# Minibinder substitutions against Acidianus Rpo8

The target was DNA-directed RNA polymerase subunit Rpo8 from Acidianus.

Target sequence: MQSNTTEFKEDGIVNSIEAGALRDLYIVKINTDNINISLDVTRQINIFNKDEKVTIIISRTRPNFTDNDFCGQGYIVTEKKSDHGYVTIISLYGLIVRIESQQSFINKYGFNIMDHVYFCAIKS

Starting binder sequence: GKKKKYYVIAVKIFNDDDVDIDEPSPDLKYPPGQKPSSSFLSALADRLAEEVGKKVEAELKLVEE

Predicted structure:
């Protein structure tokens, strides 16, 4: 039963907020012990600041969050093997969450391709 | 409150001939004066398509409360 490891929850740090290739699109880089995240945001939904501590939750179930947090729901659309590990892509209805990890993210944390998941960054 | 109109981005991800995902973005509500351009939608879809290796389309949907 895969549900015993079906939630990712780790503290992380916002390493950078970079202008993306599109106007009004920014890429928030967040590092935890086990993964590196590149998160698309628009200026409208960007609550992040450089060097800010956040708790990253990726879960099939809705976590607790407030208006001060970033939360989106979407799908794990693919996972690709790379030279240095794995890249897992979550689409938050077109906004990309790019997860880099040394081990398969979906296998390690009990997810499947096309799972409908919450991606949250909690600032409290 | 008063009922308002807003736009959301809806993304379709295709697997072969079928649509895998077709859901609007609940986190990106655009009032009429801040409507994203068609070029922004196309570029958003193209970036996701490159990452996932599938055809992607993005469109605006009008929502009325």

All structures and effects described here came from a structural model and remain unverified predictions.

Candidate 1. Model output for V11->K/Y30->L: greatly impaired binding. In the binder's first strand, V11 had packed against target Y93, while loop residue Y30 had only grazed target T42 and Q44. The variant could not be placed reliably. A charge beside the aromatic ring may have been unfavorable, but neither substitution was tested alone. The starting design remained the baseline.

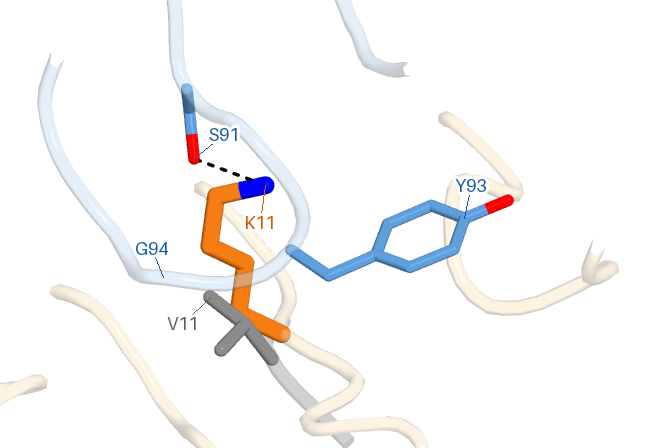
V11->K near target S91, Y93 and G94, with the old side chain gray, the new one orange and target residues blue. Only one of the repeated predictions is pictured each time, with dashes for its possible hydrogen bonds; a bond that most other predictions lack is treated as absent in the text.

Candidate 2. Compared with the baseline, the binder carrying D20->L showed a loss of predicted affinity. D20, in the second strand, had made no consistent target contact, and the leucine variant had no dependable binding geometry. The contacts did not explain the loss, and aspartate stayed.

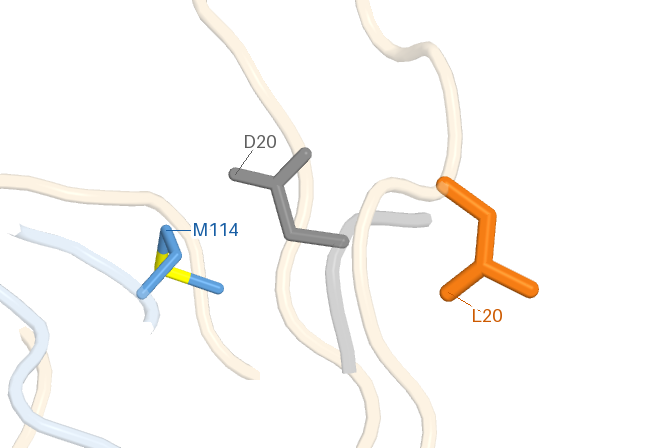
D20->L near target M114, with the variant laid onto the earlier design's pose.

Candidate 3. The likely effect of R47->W was a large loss in affinity. From the binder's helix, R47 had lain against target L22, L25 and I96 and formed a salt bridge with target D40. Tryptophan offers a greasy surface but no positive charge, and its rigid ring may have fitted poorly. No convincing complex emerged, so arginine was retained.

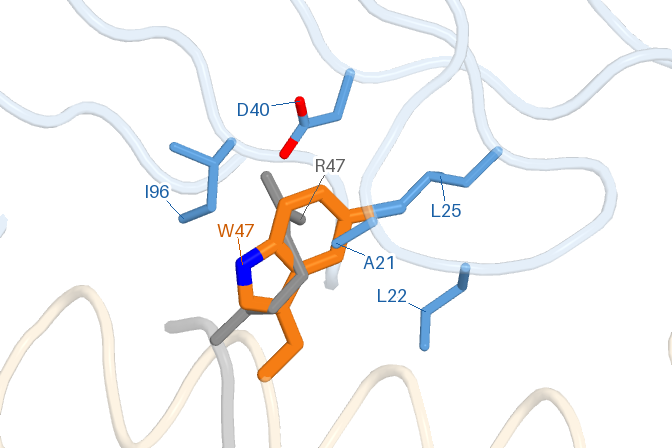
R47->W among target A21, L22, L25, D40 and I96.

Candidate 4. In the model, I21->V/P24->S made the binder much stickier toward the target. Second-strand V21 packed against target Y75 and M114, as isoleucine had, and loop residue S24 brushed target Y93, as proline had. These contacts left the gain unexplained. A smaller side chain or a freer backbone might have helped the binder settle, but neither could be credited separately. The pair became the baseline.

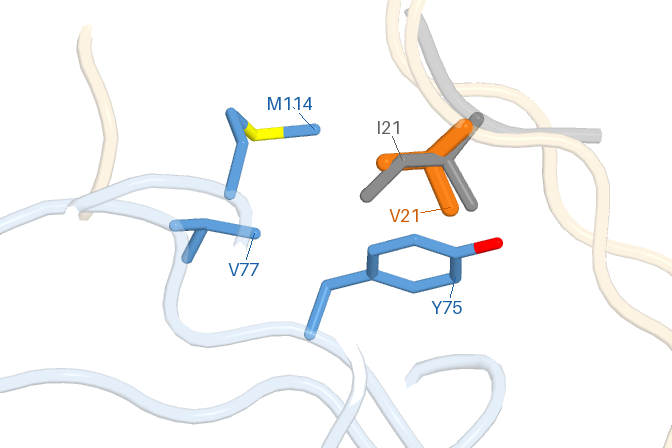
I21->V with target Y75, V77 and M114.

Candidate 5. V52->F was predicted to weaken binding severely. The helix residue V52 had rested on target V77, and with phenylalanine the model found no trustworthy placement. The ring was probably too bulky for a spot where the helix lay close to the target's strands. Valine was kept.

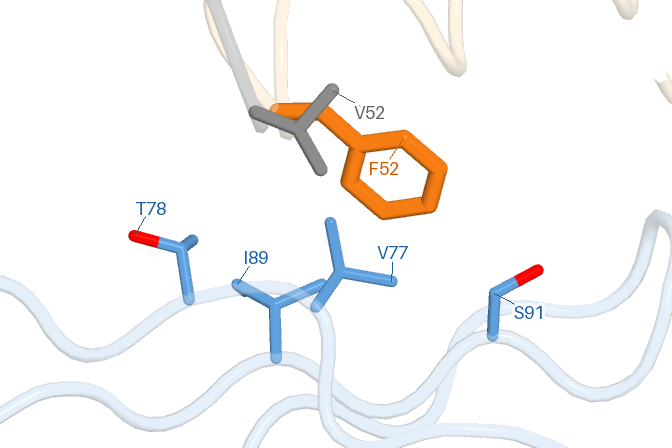
V52->F beside target V77, T78, I89 and S91.

Candidate 6. Model output for D20->L, now on the baseline carrying V21 and S24: improved binding. Aspartate had scarcely reached target M114, whereas leucine packed against both M114 and Y75, a nonpolar patch suited to it. Binder V21 exchanged its packing there for a backbone hydrogen bond to Y75. Binder D22 gained packing on target Y93 and a hydrogen bond to its backbone, while binder E23 lost its packing on that residue. The contrast with candidate 2 suggested that leucine's value depended on the neighboring sequence. L20 joined the baseline.

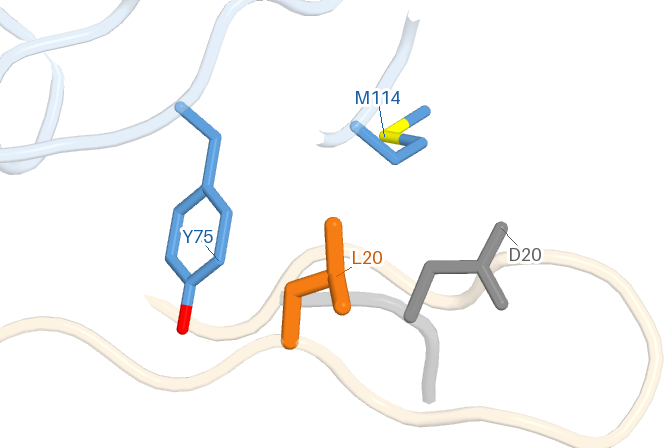
D20->L with target Y75 and M114.

Candidate 7. Relative to the baseline, the binder carrying E23->Y showed a large loss of computed affinity. This second-strand glutamate had only skimmed target Q73 and Y93. Tyrosine packed against target Y75 and Y93 and hydrogen-bonded to target S91 and to the backbones of S91 and Y93. However, binder V21 lost its bond to Y75, and binder L44 left target G94. Accommodating the ring may have cost more than its contacts returned, and it was dropped.

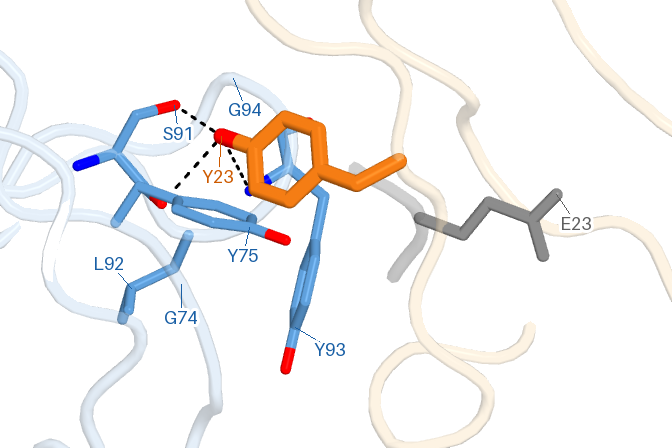
E23->Y near target Y75, S91, Y93 and G94, with the old binder laid onto the new pose.

Candidate 8. The model's reading of L48->P was a probable steep fall in affinity. L48 had packed against target S91, and the proline variant yielded no credible docking. Proline lacks the backbone NH that a helix needs, so it likely distorted the helix as well as removing the leucine contact. L48 stayed.

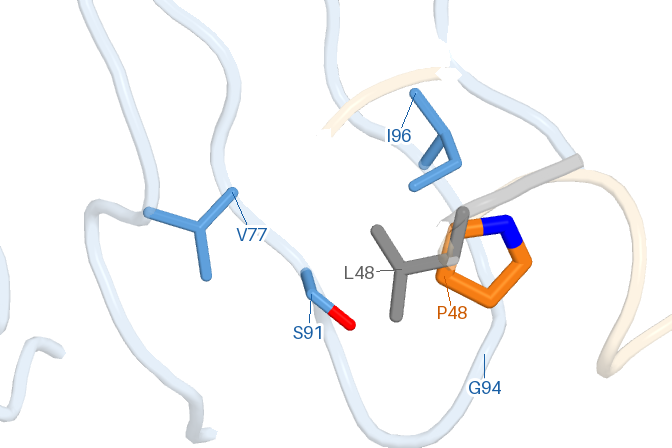
L48->P near target V77, S91, G94 and I96.

Candidate 9. As modelled, I13->Q left the binder about as sticky as before. First-strand I13 had lightly touched target V77 and S91, and glutamine made no lasting contact. The binder shifted, losing the contacts of L20 and V21 with target Y75 and of L20 with target M114. In exchange, binder K4 formed a salt bridge with target D67, and the backbones of binder S25 and P26 hydrogen-bonded to target Q73. These changes apparently balanced, and I13 was retained.

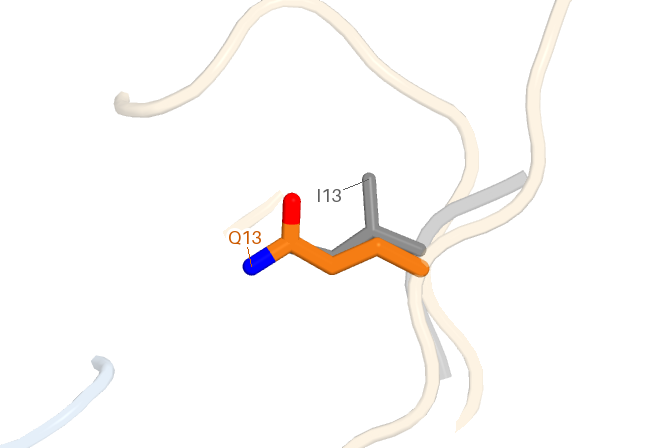
I13->Q, with the old binder laid onto the new pose and no target residue close enough to draw.

Candidate 10. F40->K was expected to weaken binding greatly. From the helix, F40 had covered target L22 and L25, and the lysine variant had no well-defined bound position. A flexible, charged side chain was presumably a poor partner for two leucines. Phenylalanine remained.

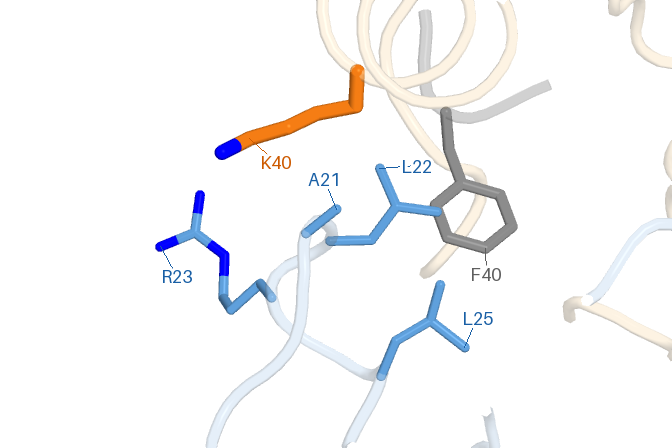
F40->K beside target A21, L22, R23 and L25.

Candidate 11. Model output for I9->L: essentially unaltered binding. Both side chains just reached target Y93 from the first strand, which may explain the indifference. Binder V11, I13 and V21 gained packing on target G94, V77 and Y75, respectively, while L20's packing on Y75 and the hydrogen bonds from binder V21 and D22 disappeared. The baseline was unchanged.

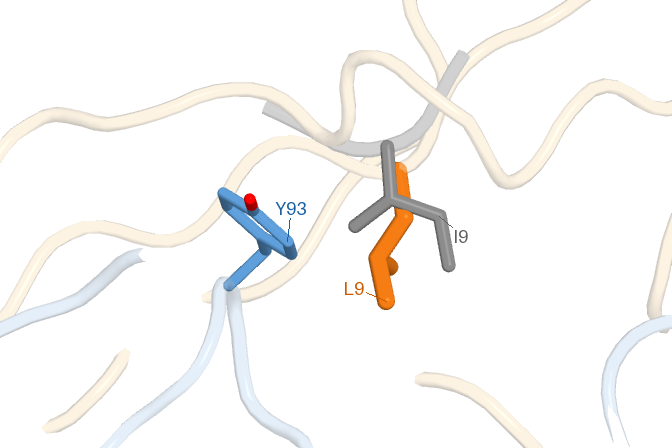
I9->L with target Y93.

Candidate 12. Against the baseline, the binder carrying L44->N showed a large drop in predicted affinity. The helix residue L44 had packed against target G94, where the absence of a side chain leaves backbone exposed. Asparagine hydrogen-bonded to that backbone and touched target L22, but the bond probably did not repay burying a polar group. Despite some new contacts elsewhere, binder L20 and V21 lost their earlier interactions with target Y75, and binder D22 lost its bond to target Y93. Leucine was kept.

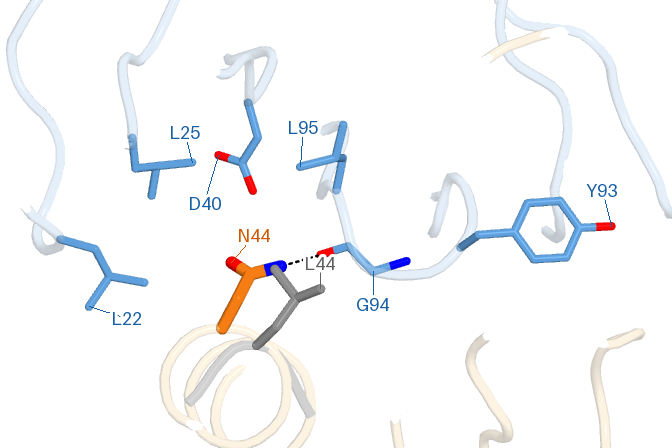
L44->N among target L22, L25, D40, Y93, G94 and L95.

Candidate 13. The likely result of V11->I/V21->D was a major loss in affinity. Binder V11 had packed against target Y93, and the backbone of binder V21 had bonded to target Y75. The variant could not be docked with any certainty. Aspartate is a poor strand former and isoleucine adds bulk, so either could have contributed. Both valines stayed.

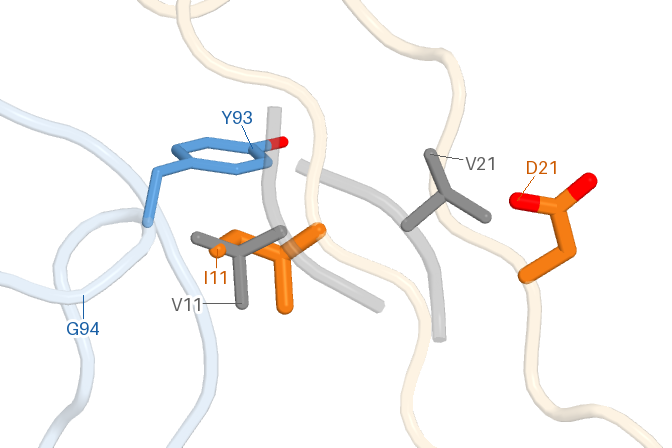
V11->I/V21->D, with target Y93 and G94.

Candidate 14. In the model, K29->A made the binder far less sticky. This loop lysine had hydrogen-bonded through its backbone to target Q44. Alanine has the same backbone groups yet kept no stable contact, suggesting that the lysine side chain helped position the loop. Binder L28 also left Q44, and binder D22 lost its bond to target Y93. Extra helix packing on target I96 and T78 did not compensate, and K29 was retained.

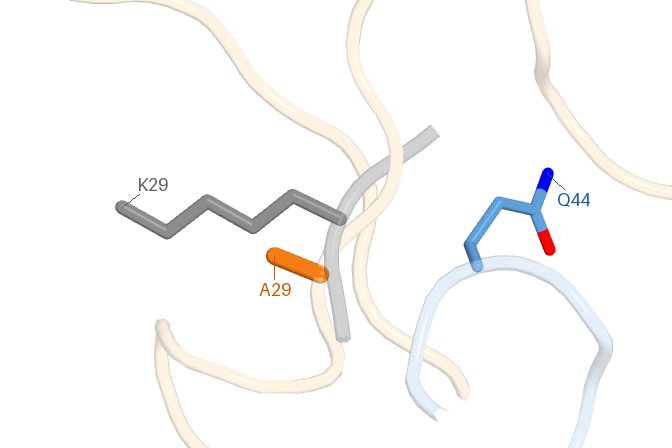
K29->A with target Q44.

Candidate 15. L44->F was predicted to weaken binding sharply. Phenylalanine kept leucine's contact with target G94 and added target L95, but the binder shifted. Binder E23 and S25 gained packing on target Y93, while L20's packing on target Y75 and the hydrogen bonds from binder V21 and D22 were lost. Together with candidate 12, this suggested a site sensitive to both size and polarity. L44 remained.

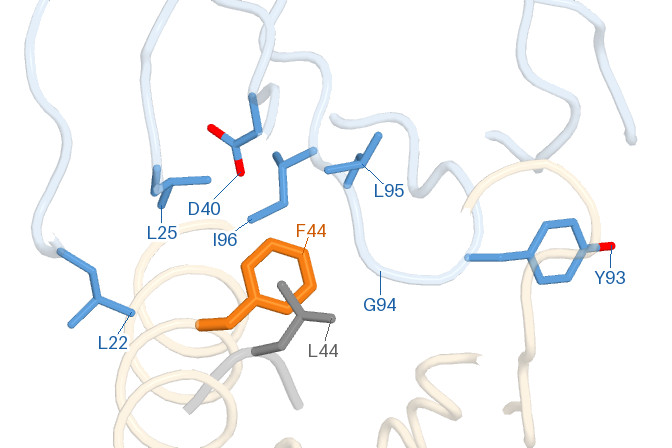
L44->F among target L22, L25, D40, Y93, G94, L95 and I96.

Candidate 16. Model output for D22->E: improved binding. In the second strand, aspartate had packed against target Y75 and Y93 and bonded to the Y93 backbone. Glutamate kept all of this and added packing and a hydrogen bond with target S91, plausibly because its extra methylene extended its reach. Binder I13, L48 and V52 gained packing on target V77, I96 and T78, respectively, although binder V21 lost its bond to Y75 and binder F40 left target L25. E22 entered the baseline.

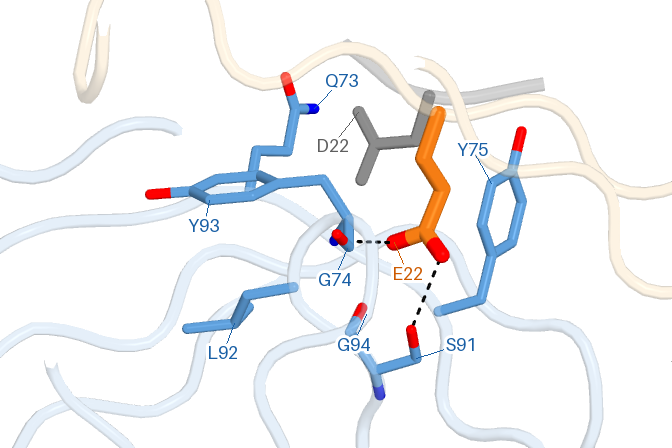
D22->E near target Q73, Y75, S91, Y93 and G94.

Candidate 17. Compared with the baseline, the binder carrying D27->H showed a loss of modelled affinity. The loop aspartate had packed against target Y93, whereas histidine only grazed target Q44, I45 and C71. Binder L20 and E22 lost their packing on target Y75, and binder N15 left target M114. New contacts from binder V21 and E23 apparently did not make up the difference, so D27 stayed.

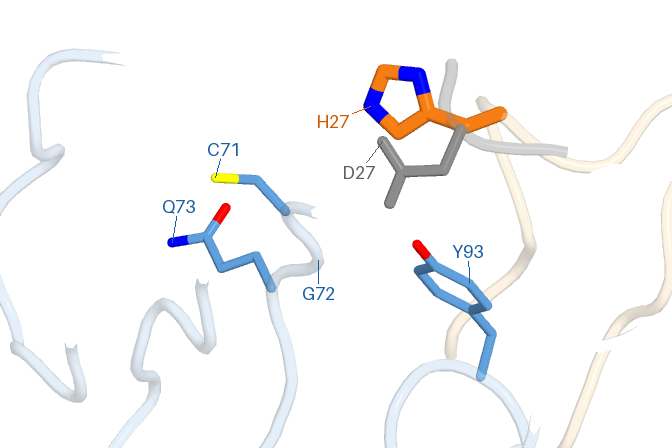
D27->H near target C71, G72, Q73 and Y93.

The best design was candidate 16, which carried D20->L/I21->V/D22->E/P24->S and was predicted to bind far better than the starting design.

Final binder sequence: GKKKKYYVIAVKIFNDDDVLVEESSPDLKYPPGQKPSSSFLSALADRLAEEVGKKVEAELKLVEE

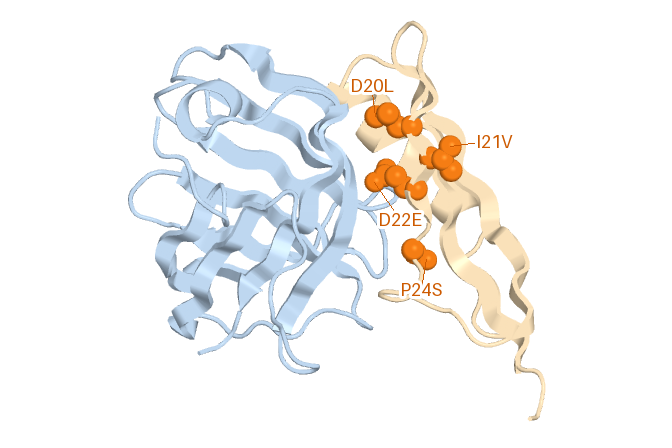
The final complex, with the target pale blue, the binder pale orange and side chains that differ from the start as orange spheres.

The predictions favored a binder that met Rpo8 with both a helix and a strand. On the helix, they favored aromatic F40 against target L22, leucines at 44 and 48 against target G94 and S91/I96, and compact V52 against target V77, T78 and I89. Positively charged R47 paired with target D40. Binder E51 paired with target K80 and R98, although it was never varied.

Along the second strand, the model preferred a nonpolar L20 over target Y75 and M114, but only once V21 and S24 were present. It also preferred an acid at binder position 22 long enough to reach both target S91 and the Y93 backbone. In the following loop, it favored keeping D27 against target Y93 and K29 beside target Q44. Binder positions 9 and 13 tolerated the substitutions tried.

The predictions argued against large rings at binder positions 23, 44, 47 and 52, charged or polar replacements at 40 and 44, and proline within the helix. Extra contacts at one residue were no assurance of better predicted binding when the surrounding interface rearranged.